Q: The target is a sponge (Demospongiae) tumor necrosis factor alpha-induced protein 8-like protein: MASSGFSSHNLSLRVQKKVLGKLSNKTLAKSFVDDELSQLLDTLHLILSKEFESSDVRSEKIVKNLIKIIVKLGILYKNNQFNDEELQLGIQLRKKLRNAALTIISFYEVDFSYDPVYLISLVSEINELLHKIVERHLTQKSHARINSFTDVFQNKELLDKVFLPDGDYHSHLATISKAFDKVVESEW

The starting design is a 93-residue minibinder: SKVDKKEMDKKVEAVKKEIDKLHADAKKNPRIDKDDMDALSWLKRQIKKIANYLLEALRKGSGDTDKELLKLFFDILFLAGKFKKLVKAYENQ

In silico complex, binder last:
Amino acid sequence: MASSGFSSHNLSLRVQKKVLGKLSNKTLAKSFVDDELSQLLDTLHLILSKEFESSDVRSEKIVKNLIKIIVKLGILYKNNQFNDEELQLGIQLRKKLRNAALTIISFYEVDFSYDPVYLISLVSEINELLHKIVERHLTQKSHARINSFTDVFQNKELLDKVFLPDGDYHSHLATISKAFDKVVESEW
Amino acid sequence: SKVDKKEMDKKVEAVKKEIDKLHADAKKNPRIDKDDMDALSWLKRQIKKIANYLLEALRKGSGDTDKELLKLFFDILFLAGKFKKLVKAYENQ
């Protein structure tokens, strides 16, 4: 019921401190994980906590790995560490993320459009792009973190439960879909 | 209640034709890249899947209520609206 001890904002702050050594303030944390992204990640944590049943630790670890990659990519980008090829891969990554967001909005609004094979294929491409973007910059531990959260989004049994019409997660999907609408419309 | 099935059939066929034309035009547009086209192609497939189901239900019967037929019709309009918005956005990027 209440996995209310979890906070994507606080976790993002801890990750930033560790990556930068000493200290980022709250304003810097919000520049990598803003209010909408924090709400999405908190909602993801709620879904995974229920599906992993007794393991808030497992769901928290998945979301933590995702936050670590987001923060590390943000720091690399802000410090101009990506070469031209990696910047092109980043453009492709943004478009694949946008396409995945579009499918999730569609699955929620039009259950007849549910197509887990297509979403899984988009996540597979996102996984490949992430591995290529970080290859020169991050360690093998970060490659494992990427796989840990993309594996979750490629689990068809989980997707079937999450997107079940009138299922346990319909209100969670409403929250996710609304946030994705803002992201999709603002980047157009 | 007020589902005019012949009029709905005509509207669904018009949406299919419009989406086919917009998709073909987008394919020729150099501002619209492969990732953009993948999204538009997926939307077209979903629109056509739902439209073909609804057209069969209107023409041959399926046991669907007028409320269920209207839901399918508005689902088609929702996805078609997304398709048109994306084409516009992609043309302007």

Where do they meet?

A: The binder's second and third helices cover a target helix bearing Lys95, Lys96 and Arg98, the loop from Val110 to Asp115, nearby Tyr118, and the tail ending in Trp188. All structures and outcomes here are computed predictions, untested by experiment.

Q: How does Asp35Tyr/Trp42Glu in the binder change affinity?

A: It is predicted to lower it greatly. Asp35 originally pairs with target Lys96, while Trp42 lies against target Thr103, Ser106, Phe107 and Tyr118 and hydrogen-bonds to Asp115. The mutant has no reliable pose, and either loss could be responsible.

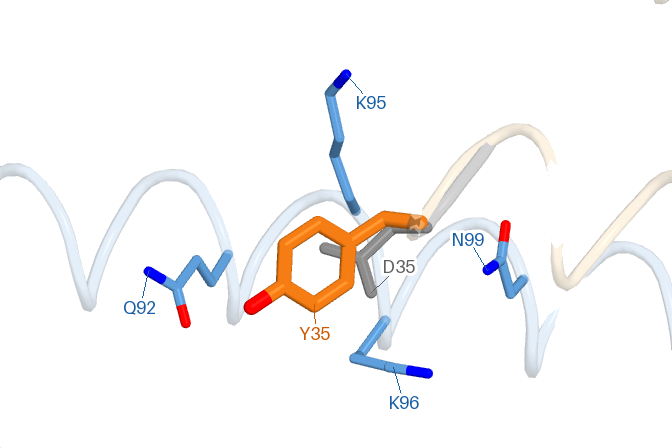
Asp35Tyr near target Lys95, Lys96 and Asn99, with the old side chain gray, the new orange and target residues blue. These views use one predicted model apiece and draw its polar contacts as dashes; a bond that most other predictions lack is treated as absent in the text.

Q: What's the binding verdict on Gln46Tyr/Asp75Phe?

A: Unfavorable: much weaker predicted binding. Gln46 and Asp75 touch target Ser113 and Val110, respectively. Aromatic rings may crowd that loop, but the mutant's placement is too uncertain to tell.

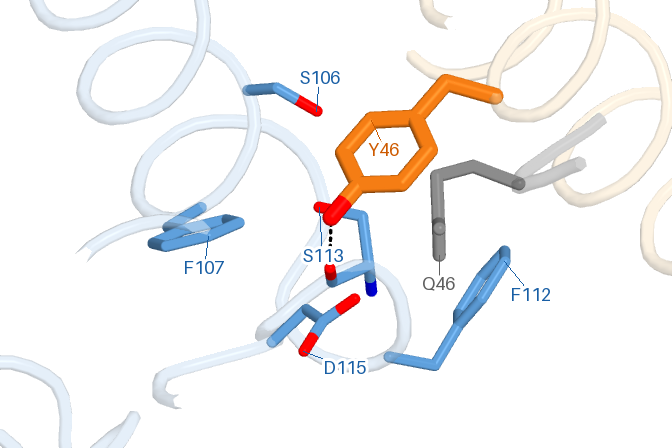
Gln46Tyr beside target Phe112, Ser113 and Asp115.

Q: Judge Arg45Glu/Leu86Ile: does binding drop?

A: No, it is predicted to hold steady. Neither residue at binder position 45 engages the target consistently. Ile86 keeps leucine's contact with target Trp188 but loses Leu102. The starting design remains the running best.

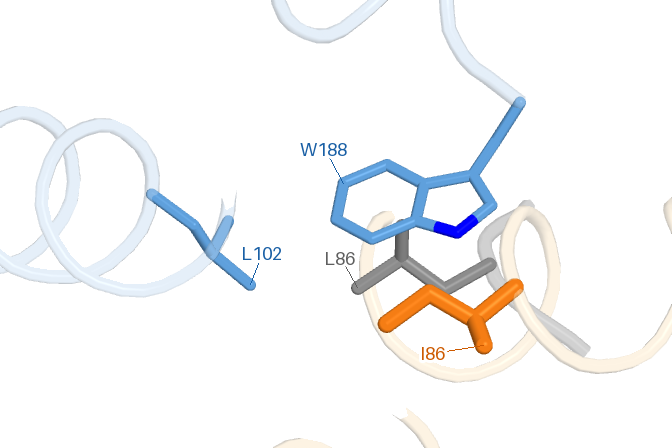
Leu86Ile with target Leu102 and Trp188.

Q: What's the effect of Ile50Val/Phe78Trp?

A: Positive, by prediction, making this the running best. Trp78 keeps phenylalanine's contacts with target Glu109 and Val110, and its larger ring also reaches Ile105 and Ser106. Val50 gives up isoleucine's packing against target Phe112. The broader ring plausibly helps, though neither mutation is tested alone.

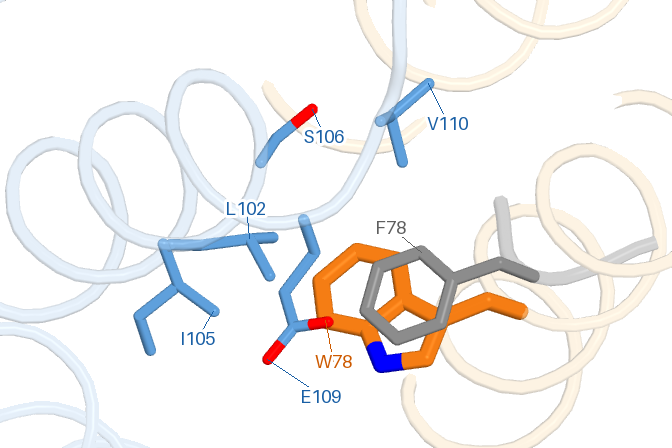
Phe78Trp among target Ile105, Ser106, Glu109 and Val110.

Q: How does Asp38Glu/Gln46Arg change affinity?

A: Predicted affinity falls steeply. Glu38 retains the salt bridge to target Lys96 but approaches Glu125, a like charge. Arg46 trades a hydrogen bond to the target's Ser113 backbone for a salt bridge with Asp115. Repulsion or arginine's bulk could outweigh that gain.

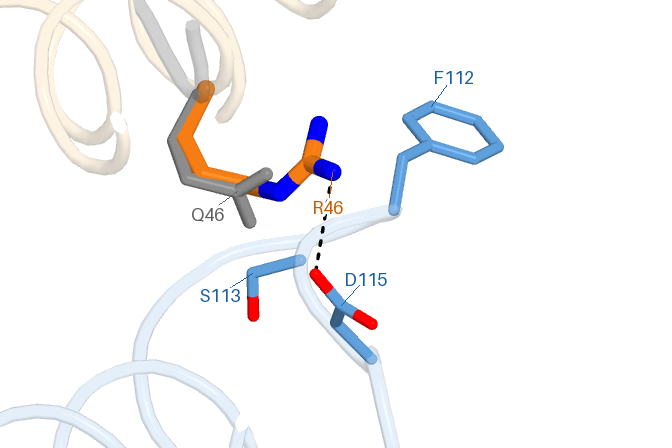
Gln46Arg near target Ser113 and Asp115.

Q: What's the verdict on Ala39His/Lys85Arg?

A: Indifferent: no real change in modelled binding, so neither is kept. Where Ala39 only grazes the target, histidine meets its Asn99 and Thr103 and hydrogen-bonds to Tyr118. Arg85 loses lysine's contacts with target Glu185 and Trp188. Gain and loss may cancel.

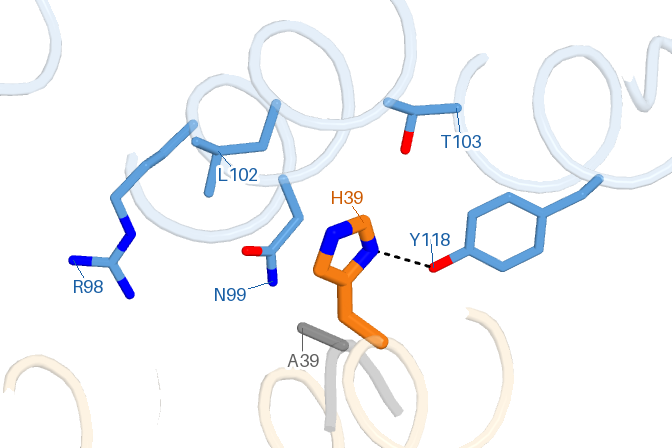
Ala39His among target Asn99, Thr103 and Tyr118.

Q: Judge Asp36Asn/Lys82Arg: does binding drop?

A: Yes, it is predicted to drop. Uncharged Asn36 forfeits salt bridges to target Lys95 and Arg98, whereas Arg82 preserves those to target Asp181 and Glu185. The missing negative charge seems the likelier cause.

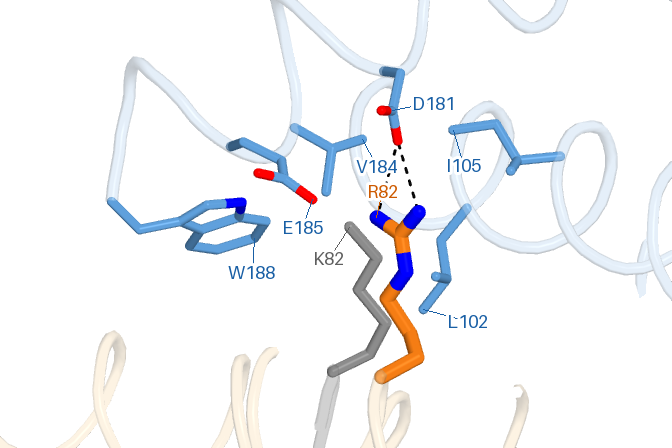
Lys82Arg with target Leu102, Asp181 and Glu185.

Q: What's the effect of Leu79Ser/Ala89Leu?

A: Negative, with a large predicted loss. Leu79 normally sits against target Val110, and Ala89 just brushes target Trp188. Serine may sacrifice hydrophobic packing, or the new leucine may crowd the tail, but without a dependable pose the cause stays open.

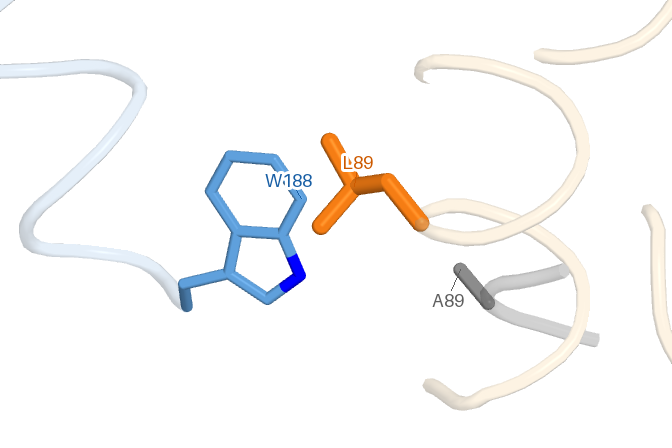
Ala89Leu beside target Trp188.

Q: How does Ala39Ile/Leu86Ile change affinity?

A: It is computed to raise it, and both carry forward. Ile39 rests against target Asn99, Leu102 and Tyr118, where alanine makes little contact, and binder Asp38 gains a hydrogen bond to that tyrosine. Position 86 touches target Trp188 either way, so filling space at 39 is the probable, though unproven, explanation.

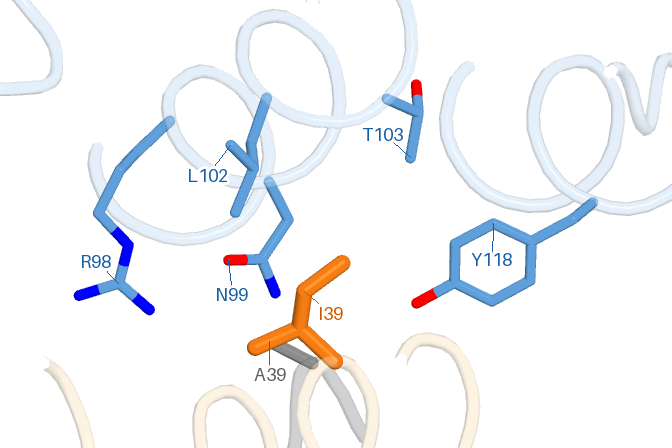
Ala39Ile among target Asn99, Leu102 and Tyr118.

Q: What's the binding verdict on Gln46Lys?

A: Favorable: stronger predicted binding, and Lys46 joins the running best. Lysine keeps glutamine's contact with target Ser113 and adds a salt bridge to Asp115, the likely benefit. Arginine makes that bridge too, so its mutant's poor result may reflect its shape or the accompanying Asp38Glu.

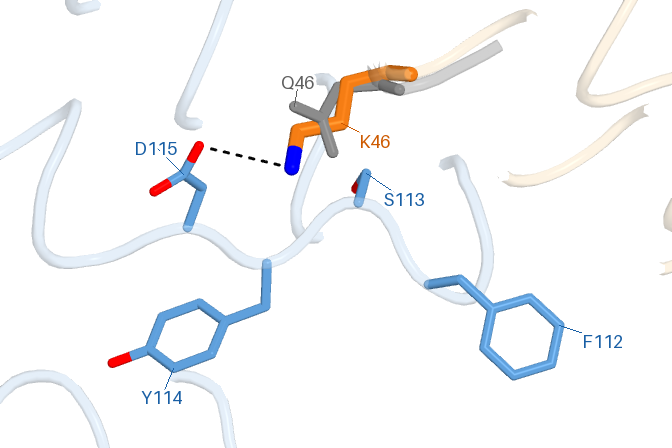
Gln46Lys near target Ser113 and Asp115.

Q: Judge Ile39Leu: does binding drop?

A: Yes, predicted binding drops sharply. Leucine keeps isoleucine's contact with target Asn99 but exchanges Tyr118 for Leu102, and binder Asp38 also loses its hold on Tyr118. The two side chains are the same size, so where they branch appears to matter.

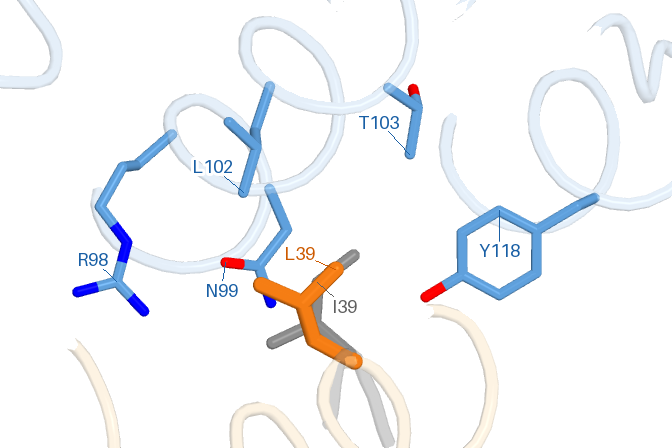
Ile39Leu among target Asn99, Leu102 and Tyr118.

Q: What's the effect of Lys71Glu/Leu72Ile?

A: Negative, and heavily so in the prediction. Lys71 pairs with target Asp111 and hydrogen-bonds to the Glu109 backbone, while Leu72 lies against target Phe112. Glutamate could repel Asp111, but the mutant cannot be placed with confidence, and Ile72 may share the blame.

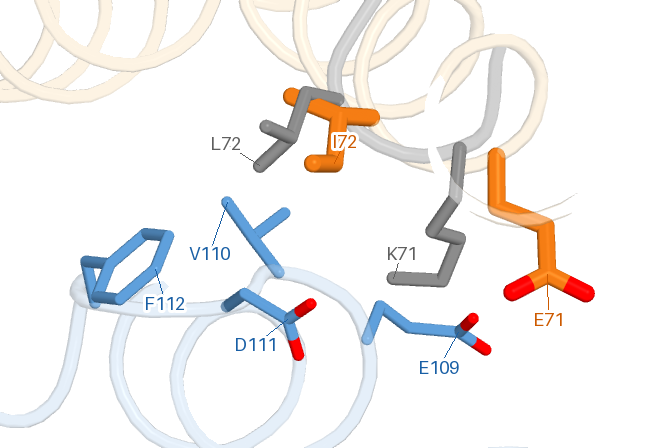
Lys71Glu/Leu72Ile beside target Glu109, Asp111 and Phe112.

Q: How does Trp42Ser/Lys49Leu change affinity?

A: It is expected to lower it greatly. Serine is too small to span tryptophan's patch, including target Phe107 and Tyr118, and leucine cannot replace lysine's hydrogen bond to the target's Phe112 backbone. No trustworthy pose emerges. This echoes Asp35Tyr/Trp42Glu, suggesting Trp42 is an anchor, though neither mutant isolates it.

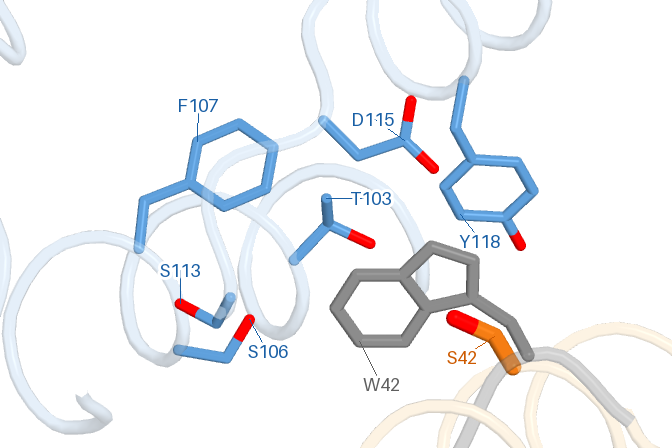
Trp42Ser among target Thr103, Phe107, Asp115 and Tyr118.

Q: What's the verdict on Asp38Glu alone?

A: Unfavorable: weaker modelled binding. Glutamate still touches target Tyr118 and gains a salt bridge to Lys96, but it loses aspartate's hydrogen bond to the tyrosine and nears target Glu125. The shorter acid seems to position its charge better.

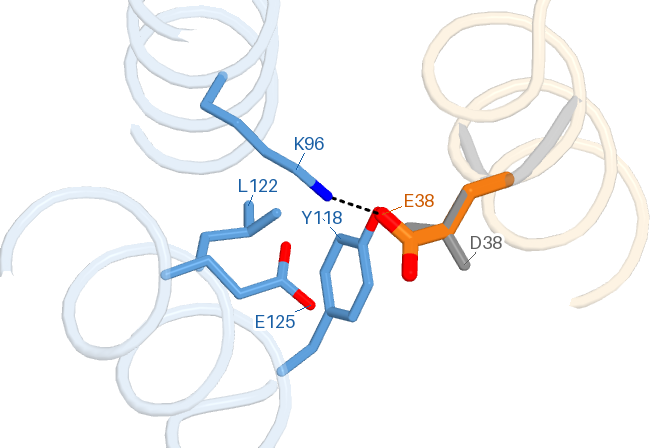
Asp38Glu with target Lys96, Tyr118 and Glu125.

Q: Judge Lys85Met: does binding drop?

A: Yes, it is predicted to drop. Methionine preserves lysine's contact with target Trp188 but cannot form its salt bridge to Glu185, so packing alone appears insufficient.

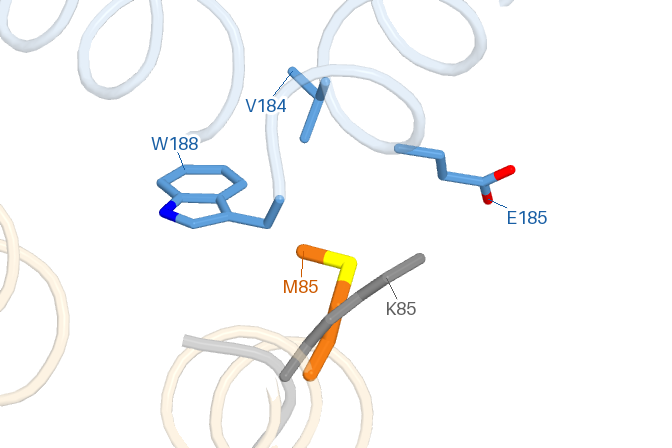
Lys85Met beside target Glu185 and Trp188.

Q: What's the effect of Asp75Leu?

A: Negative, by a wide predicted margin. Asp75 sits near the like charge of target Asp111, yet hydrogen-bonds to its backbone. Leucine keeps contact with target Val110 and adds Glu109 but loses that bond, and distant binder Asp35 loses contacts too. The aspartate may help seat the whole binder.

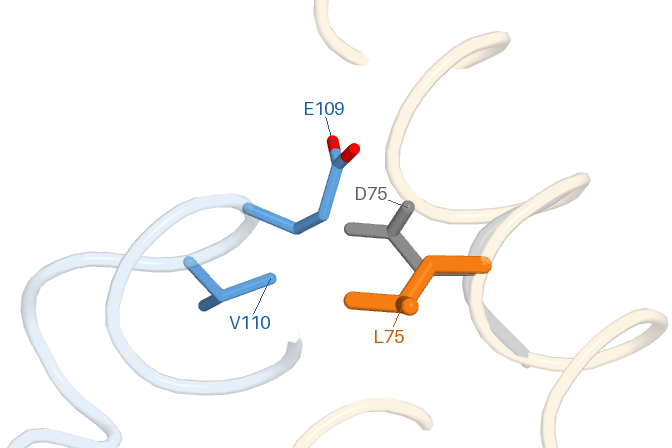
Asp75Leu near target Glu109 and Val110, with the old binder laid onto the new pose.

Q: Which design is best overall?

A: The one carrying Ala39Ile/Gln46Lys/Ile50Val/Phe78Trp/Leu86Ile, which has a confidently modelled interface and is predicted to bind far better than the start: SKVDKKEMDKKVEAVKKEIDKLHADAKKNPRIDKDDMDILSWLKRKIKKVANYLLEALRKGSGDTDKELLKLFFDILWLAGKFKKIVKAYENQ

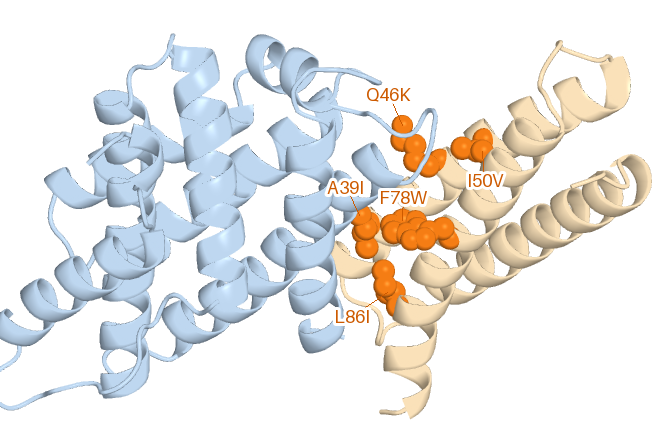
The final complex, with the target pale blue, the binder pale orange and side chains that differ from the start as orange spheres.

Q: What does this target want from a binder?

A: The predictions favor well-fitted hydrophobic side chains at the center: Trp42 against target Phe107 and Tyr118, Ile39 beside that tyrosine, and Trp78 and Leu79 over target Val110. Leucine or isoleucine at 86 can meet target Trp188.

Around these they favor complementary charges. Binder Asp33, Asp35 and Asp36 face the target's Lys95, Lys96 and Arg98 patch. Binder Lys46 and Lys71 pair with target Asp115 and Asp111, and binder Lys82 and Lys85 meet the acids near the target's tail. Short aspartates at 38 and 75 supply hydrogen bonds to target Tyr118 and the Asp111 backbone.

They disfavor leucine at binder position 39 or 75, glutamate at 38 and methionine at 85. Less certainly, since the evidence comes from paired mutations, they also argue against replacing Trp42 or Leu79, neutralizing Asp36 or reversing the charge of Lys71.